# Designing a minibinder against a Spirosoma DUF695 protein

An arginine on a loop marks this binding site, offering both a positive charge to pair with and a long hydrocarbon stem to lean against. Beside it lie strands bearing hydrophobic side chains, and elsewhere in the site another loop presents a proline and an aspartate. The target is a DUF695 domain-containing protein from Spirosoma, possibly just one domain of it. All structures and binding effects described here are computed, and none is measured.

Target sequence: MNEPAYPLRSSPDRQTFAFLSVSPARIIAKQVLYDPIDEQVVNLALVDVMPDGRLADDVVSDNQDMPTVIATVVRTMFLFWDAYPEKLIYIQGRDTARTRFYRILISRELDRAQELFWIYGKRPDGQYERFVPDQLYTGFAFQLKSQSV

The starting minibinder, 93 residues long: HGKFFEKAMEIILDIIFYKDELSKSDVLEMFREAAKEWDDSTGHALIELILDMLAHRYGDPDDIDYVDEFLRENENGEITKEEFLEAVERILN

Here is the predicted structure of the unmutated complex.
Amino acid sequence: MNEPAYPLRSSPDRQTFAFLSVSPARIIAKQVLYDPIDEQVVNLALVDVMPDGRLADDVVSDNQDMPTVIATVVRTMFLFWDAYPEKLIYIQGRDTARTRFYRILISRELDRAQELFWIYGKRPDGQYERFVPDQLYTGFAFQLKSQSV
Amino acid sequence: HGKFFEKAMEIILDIIFYKDELSKSDVLEMFREAAKEWDDSTGHALIELILDMLAHRYGDPDDIDYVDEFLRENENGEITKEEFLEAVERILN
């Protein structure tokens, strides 16, 4: 089980990142994409990069390295926030099962994650609240904690 | 992981990110240089990723067929540095 993140490449505007997911069986090229939803919010998508360069969205491939992939995505979030500290990062599963999966992941990492950023859940009525484990959410948002002056 | 593995991963990431800036000859030279660090721990998973990516991004349908046959012919054996570089040169020259 790898604790460190995978090596990353970043676009100059820090809105696209690439890394390789590695297991004994295979190596999968992945990208993390930050796309604007509005002036203050960006969507984070994790996608597979096919051999011809096409991007396969909505795929969370099982390469038995989920902790390392999560650590890598978190590192891209901080690299993104280094350039855009005011923006909110949003994630949403393509369906209910994917969204439940994200809730479970956030719950497992909650204590450590809350040292680094604020975590919000989007309720079914569209309102955001501070993340509560075991609560039903349709999406999740993350906000960089302010650094003291 | 061996030194070749680390260098090859960096080349793969550069190609993913900067394909329009890297010519076939640039990529060929990058893999020739990286292969100086080749070691026996170089696994099929890495070689397969490299050759599939090169054939699909830089090659034509004949190169894709060549890579499929190359990987099939070698699935039960160790691929040497020389065999790897020959395949890379076939696609990129």

Binder helix 1 runs past the arginine, target R9, and the strand carrying target A18, F19 and L20. Binder helix 3 meets target L20, R26, I27, P51 and D52. Each round makes one substitution in the parent, the best design so far, and compares the two.

## Round 1: H56R

Binder H56, in helix 3, rests against target P51 and D52. With arginine in its place, predicted binding is about the same, and the parent stays.

R56 meets the same residues but forms no salt bridge with target D52, while binder L49 loses contact with target L20. Placing opposite charges near each other does not guarantee that they pair.

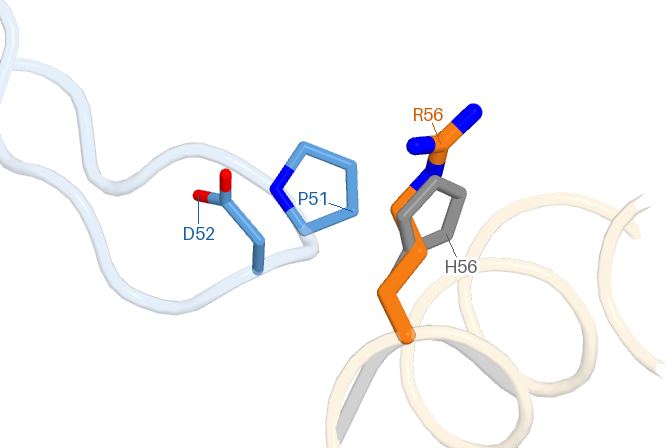
H56R beside target P51 and D52, with the old side chain in gray, the new one in orange and target residues in blue. In every panel, a dashed line is a polar contact in that particular model; the description keeps to bonds found in a majority of the models.

## Round 2: D52R

The binder's own D52, a turn earlier in helix 3, lies against target P51. Reversing its charge leaves predicted binding essentially unchanged, so the substitution is dropped.

R52 still touches the proline, and binder L49 again parts from target L20. Proline has no charge to complement, which may explain why either sign serves.

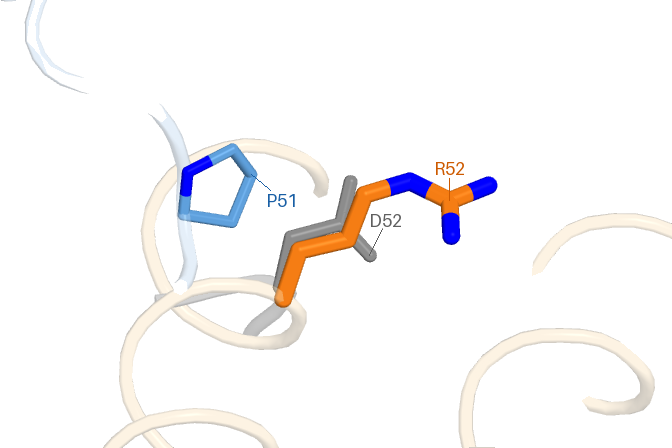
D52R next to target P51.

## Round 3: A45Y

Binder A45, in helix 3, sits against target R26 and I27. The tyrosine variant is a poorer predicted binder and is set aside.

It cannot be placed reliably on the target, so its contacts are unknown. Alanine often fits where two backbones come close, and a large ring probably lacks room here.

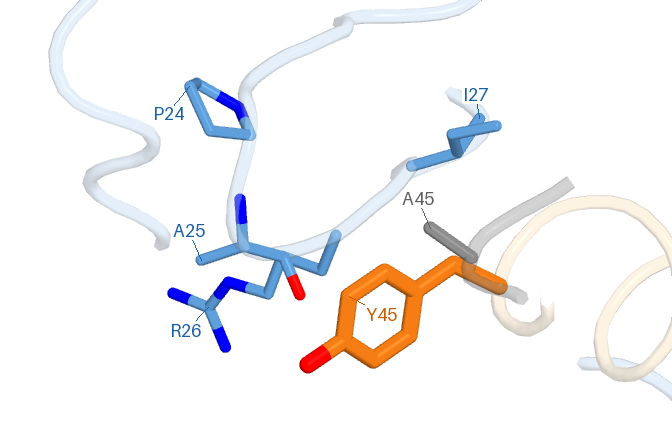
A45Y with target P24, A25, R26 and I27.

## Round 4: D14F

In helix 1, binder D14 forms a salt bridge with target R9. Substituting phenylalanine makes little difference to predicted binding, and the parent keeps its aspartate.

F14 lies against the arginine instead. Aromatic rings can associate with both the stem and the charged head of arginine, so one favorable interaction may simply replace another.

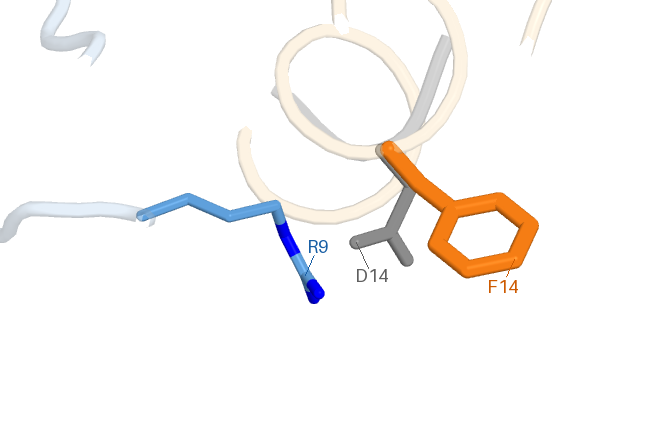
D14F beside target R9.

## Round 5: R57S

Binder R57, in helix 3, only grazes the target stretch from V49 to G53. Shortening it to serine is predicted to destabilize the complex, and arginine stays.

No dependable binding pose emerges. Such light contacts do not explain the loss, though the arginine's reach or its charge near target D52 could matter.

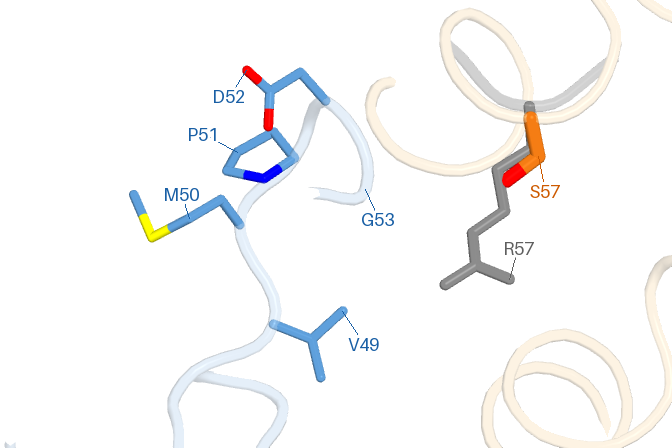
R57S near target V49, M50, P51, D52 and G53.

## Round 6: E10K

Binder E10, in helix 1, brushes target R9. Lysine here is about as good a predicted binder, and the parent is unchanged.

K10 makes similarly faint contact. In this parent, the side chain seems too loosely engaged with the arginine for its charge to count.

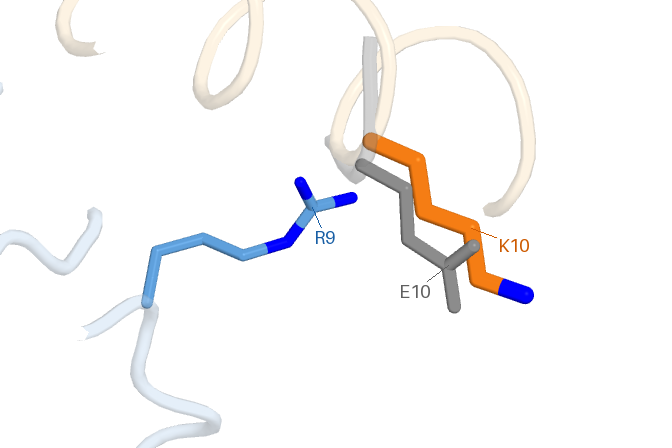
E10K near target R9.

## Round 7: Y18D

Binder Y18, in helix 1, has only marginal contact with target S10. Predicted binding holds level with aspartate, which is not adopted.

D18 makes no persistent contact with the target. Losing a whole ring at no evident cost suggests that this position lies at the rim of the interface.

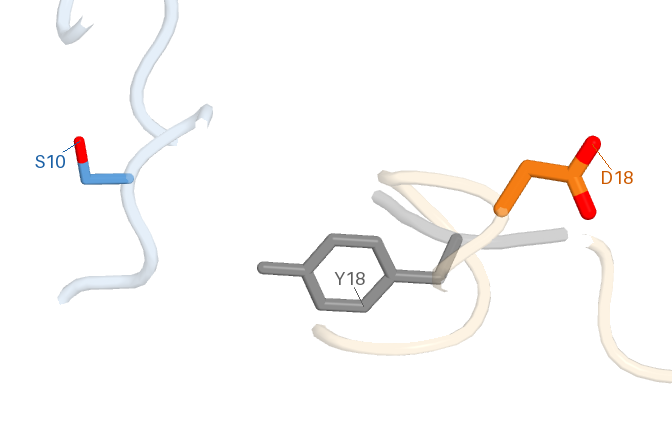
Y18D near target S10.

## Round 8: F17K

Binder F17, in helix 1, nestles between the target loop of R9, S10 and S11 and the target strand of T16, F17 and A18. With lysine, predicted binding is far weaker, and phenylalanine is retained.

The variant has no trustworthy pose. A flexible, charged chain probably cannot fill the space of a flat hydrophobic ring, and it would bring positive charge close to target R9.

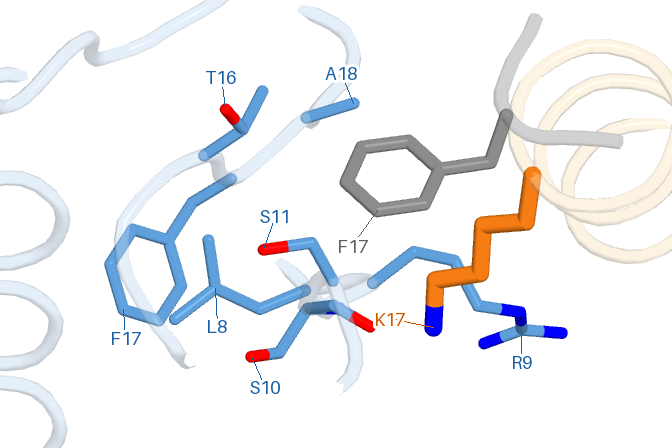
F17K, laid onto the parent's pose, with target L8 to S11 and T16 to A18.

## Round 9: H56A

Binder H56, against target P51 and D52, is now cut back to alanine. The predicted stability of the complex hardly moves, so histidine remains.

A56 still reaches both residues. Since histidine, arginine and alanine perform alike, the contact likely needs only the part of the side chain nearest the helix.

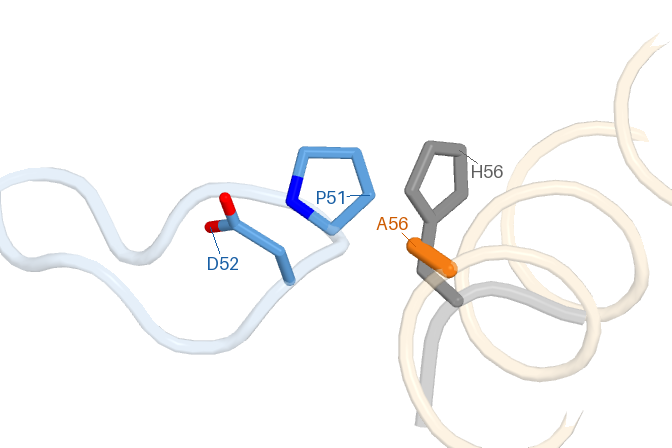
H56A beside target P51 and D52.

## Round 10: R57Y

Tyrosine replaces binder R57, which skims target V49 to G53. Predicted binding is weaker, and the substitution is discarded.

The variant's position on the target is uncertain. With both small serine and large tyrosine falling short, bulk alone seems not to be what arginine supplies.

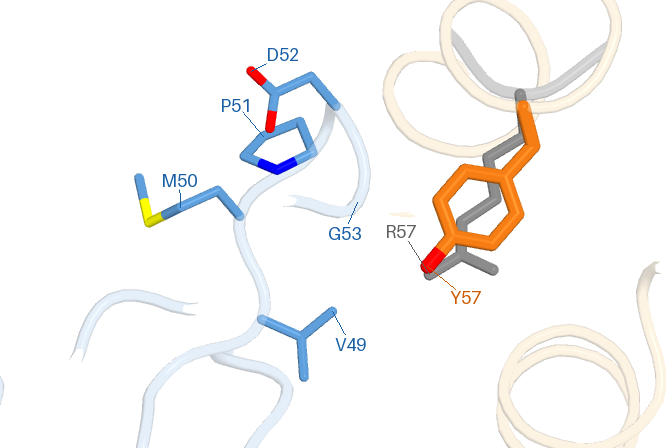
R57Y near target V49, M50, P51, D52 and G53.

## Round 11: E10Y

Binder E10, in faint contact with target R9, becomes tyrosine. This substitution is predicted to stabilize the complex, and the variant becomes the parent.

Y10 settles against the arginine, and neighboring binder M9 gains contact with target P7. The ring plausibly offers R9 a broad surface that neither glutamate nor lysine provides in this setting.

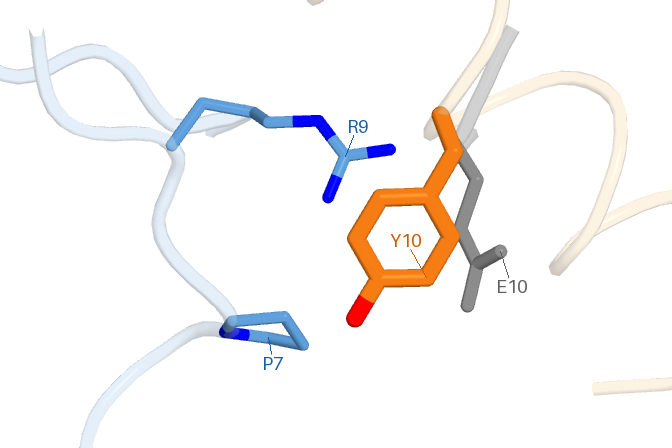
E10Y with target P7 and R9.

## Round 12: R57D

In the new parent, binder R57 hydrogen-bonds to the backbone of target P51 and lies against target D52. Aspartate makes a much poorer predicted binder and is not kept.

No reliable pose is found. Aspartate cannot donate that hydrogen bond, and its negative charge probably repels target D52, which would explain a larger loss than with the neutral replacements.

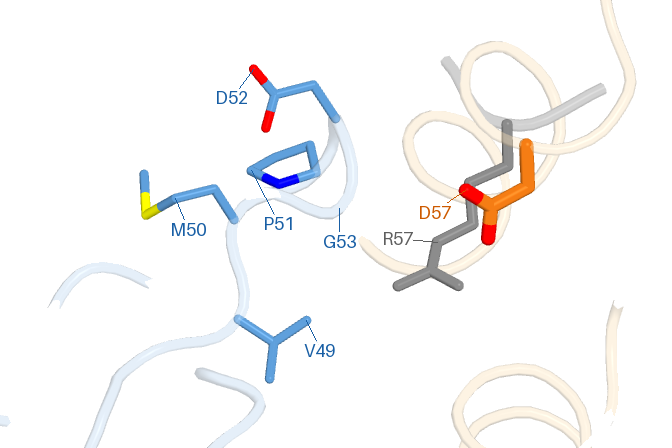
R57D near target V49, M50, P51, D52 and G53.

## Round 13: I12V

Binder I12, in helix 1, presses on target L20. Valine, one carbon smaller, leaves predicted binding much as it is, and isoleucine stays.

V12 only just reaches the leucine. Binder residues 9 and 13 also cover L20, which may make the looser fit affordable.

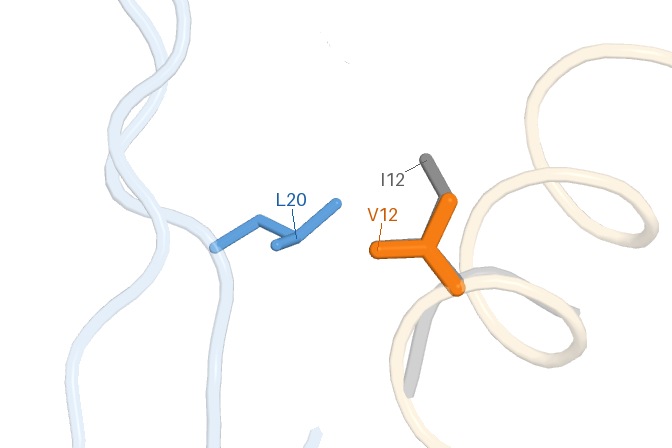
I12V beside target L20.

## Round 14: M9Q

Binder M9, in helix 1, contacts target P7 and L20. With glutamine, predicted binding is stronger, and Q9 is carried forward alongside Y10.

Q9 touches the same residues, so the contacts do not account for the gain. One possibility is that glutamine keeps a similar reach while its polar tip better suits a partly exposed position.

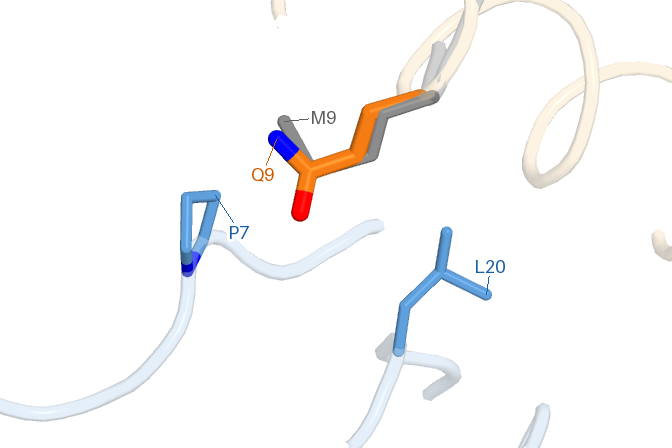
M9Q with target P7 and L20.

## Round 15: L13F

Binder L13, in helix 1, lies against target R9, A18, F19 and L20. Phenylalanine gives a better predicted binder, which becomes the parent with Q9, Y10 and F13.

F13 keeps the same partners, and its larger, flatter side chain likely covers them more fully. The interface also adjusts nearby: binder F5 loses target V22, and binder Y10 loses a contact it had acquired with target P7.

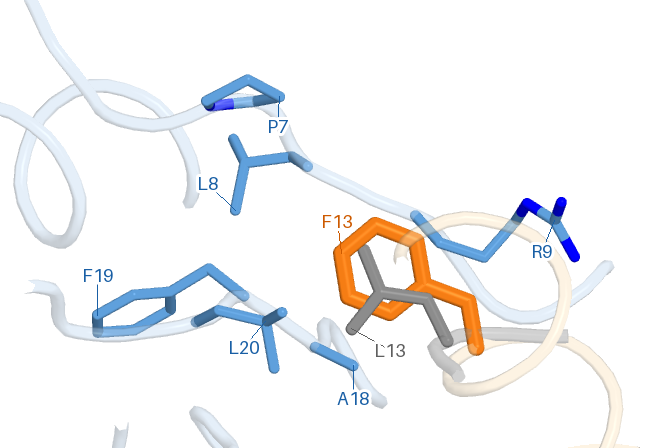
L13F with target P7, L8, R9, A18, F19 and L20.

## Round 16: F17H

Histidine takes the place of binder F17, between target R9 to S11 and T16 to A18. The change is predicted to destabilize the complex, so the parent stands.

H17 keeps those neighbors and adds a hydrogen bond to the backbone of target R9. Binder F13 also gains target L8, and binder I16 gains target A18 and Q31. More contacts need not mean stronger predicted binding: taken with the lysine result, this suggests that the spot prefers a hydrophobic ring to a polar side chain.

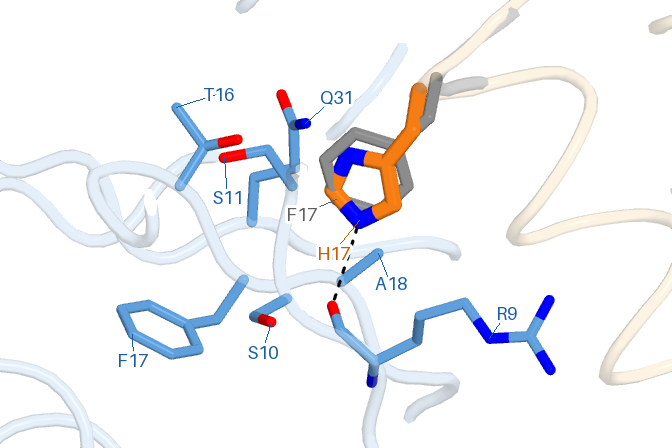
F17H with target R9 to S11, T16 to A18 and Q31.

## Round 17: R57E

Binder R57, still hydrogen-bonded to the target P51 backbone and touching target D52, becomes glutamate. Predicted binding is far weaker, and arginine is kept.

E57 loses both interactions and merely brushes target G53. Its extra length over aspartate offers no rescue, consistent with negative charge being unwelcome near target D52.

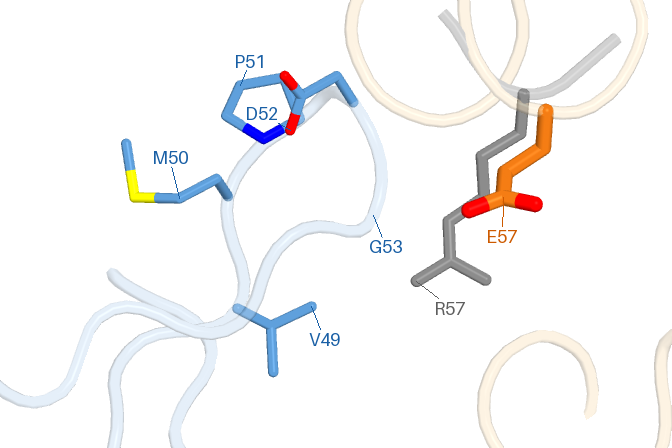
R57E near target V49, M50, P51, D52 and G53.

## Round 18: Y10E

In this parent, binder Y10 makes only glancing contact with target R9. Restoring the original glutamate is predicted to stabilize the complex, and the substitution is kept.

E10 now forms both a salt bridge and a backbone hydrogen bond with R9, neither of which it makes in the starting design. Binder Q9 loses contact with target P7. Q9 and F13, adopted since round 11, may shift helix 1 so that glutamate engages the arginine better than tyrosine does, though their separate roles in this are untested. The value of a side chain can depend on its neighbors.

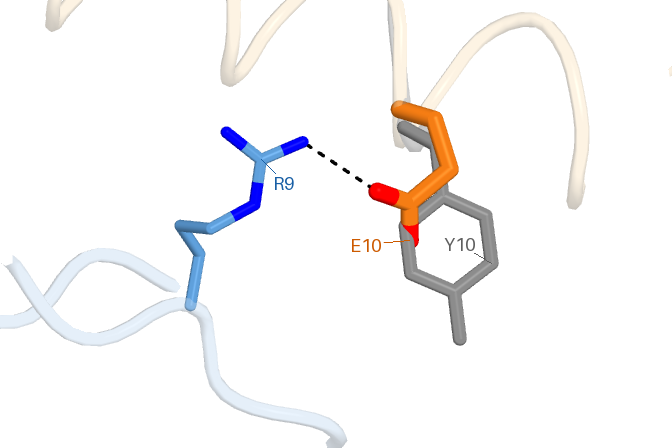
Y10E beside target R9.

## The resulting design

The best design overall comes from round 18: HGKFFEKAQEIIFDIIFYKDELSKSDVLEMFREAAKEWDDSTGHALIELILDMLAHRYGDPDDIDYVDEFLRENENGEITKEEFLEAVERILN

It differs from the start only by M9Q and L13F, since position 10 returns to glutamate. It is a far better predicted binder than the starting design, and its interface is modelled with confidence.

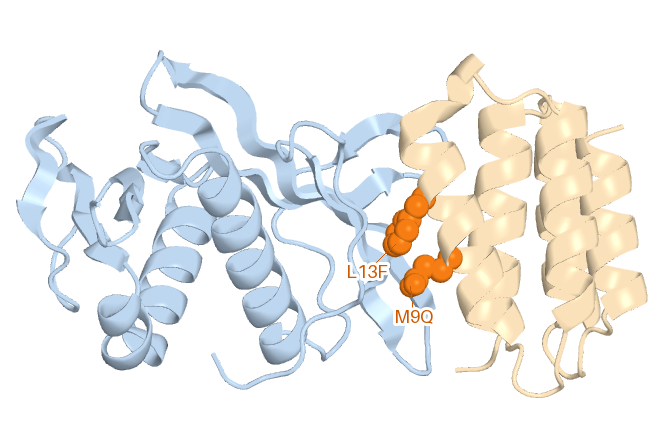
The whole final complex, with the target in pale blue, the binder in pale orange and the side chains that differ from the start as orange spheres.

## What this target wants from a binder

On helix 1, the predictions favor phenylalanine at binder positions 13 and 17, covering the target's R9 loop and the adjacent strand. Polar replacements at 17 are best avoided, especially lysine. Glutamine is preferred to methionine at binder position 9, against target L20. With Q9 and F13 present, glutamate is favored over tyrosine at 10, joining binder D14 in pairing with target R9, although position 14 also tolerated phenylalanine in the starting design.

On helix 3, the predictions favor arginine at 57, where it can hydrogen-bond to the target P51 backbone beside target D52. Serine and tyrosine are disfavored there, and acidic residues strongly so. Position 45 appears to need a small side chain against target R26 and I27. Binder F5, L46 and L49 complete the hydrophobic cover of target I27 and L20, but their preferences are untested. Binder positions 12, 18, 52 and 56 accept the substitutions tried with little predicted effect.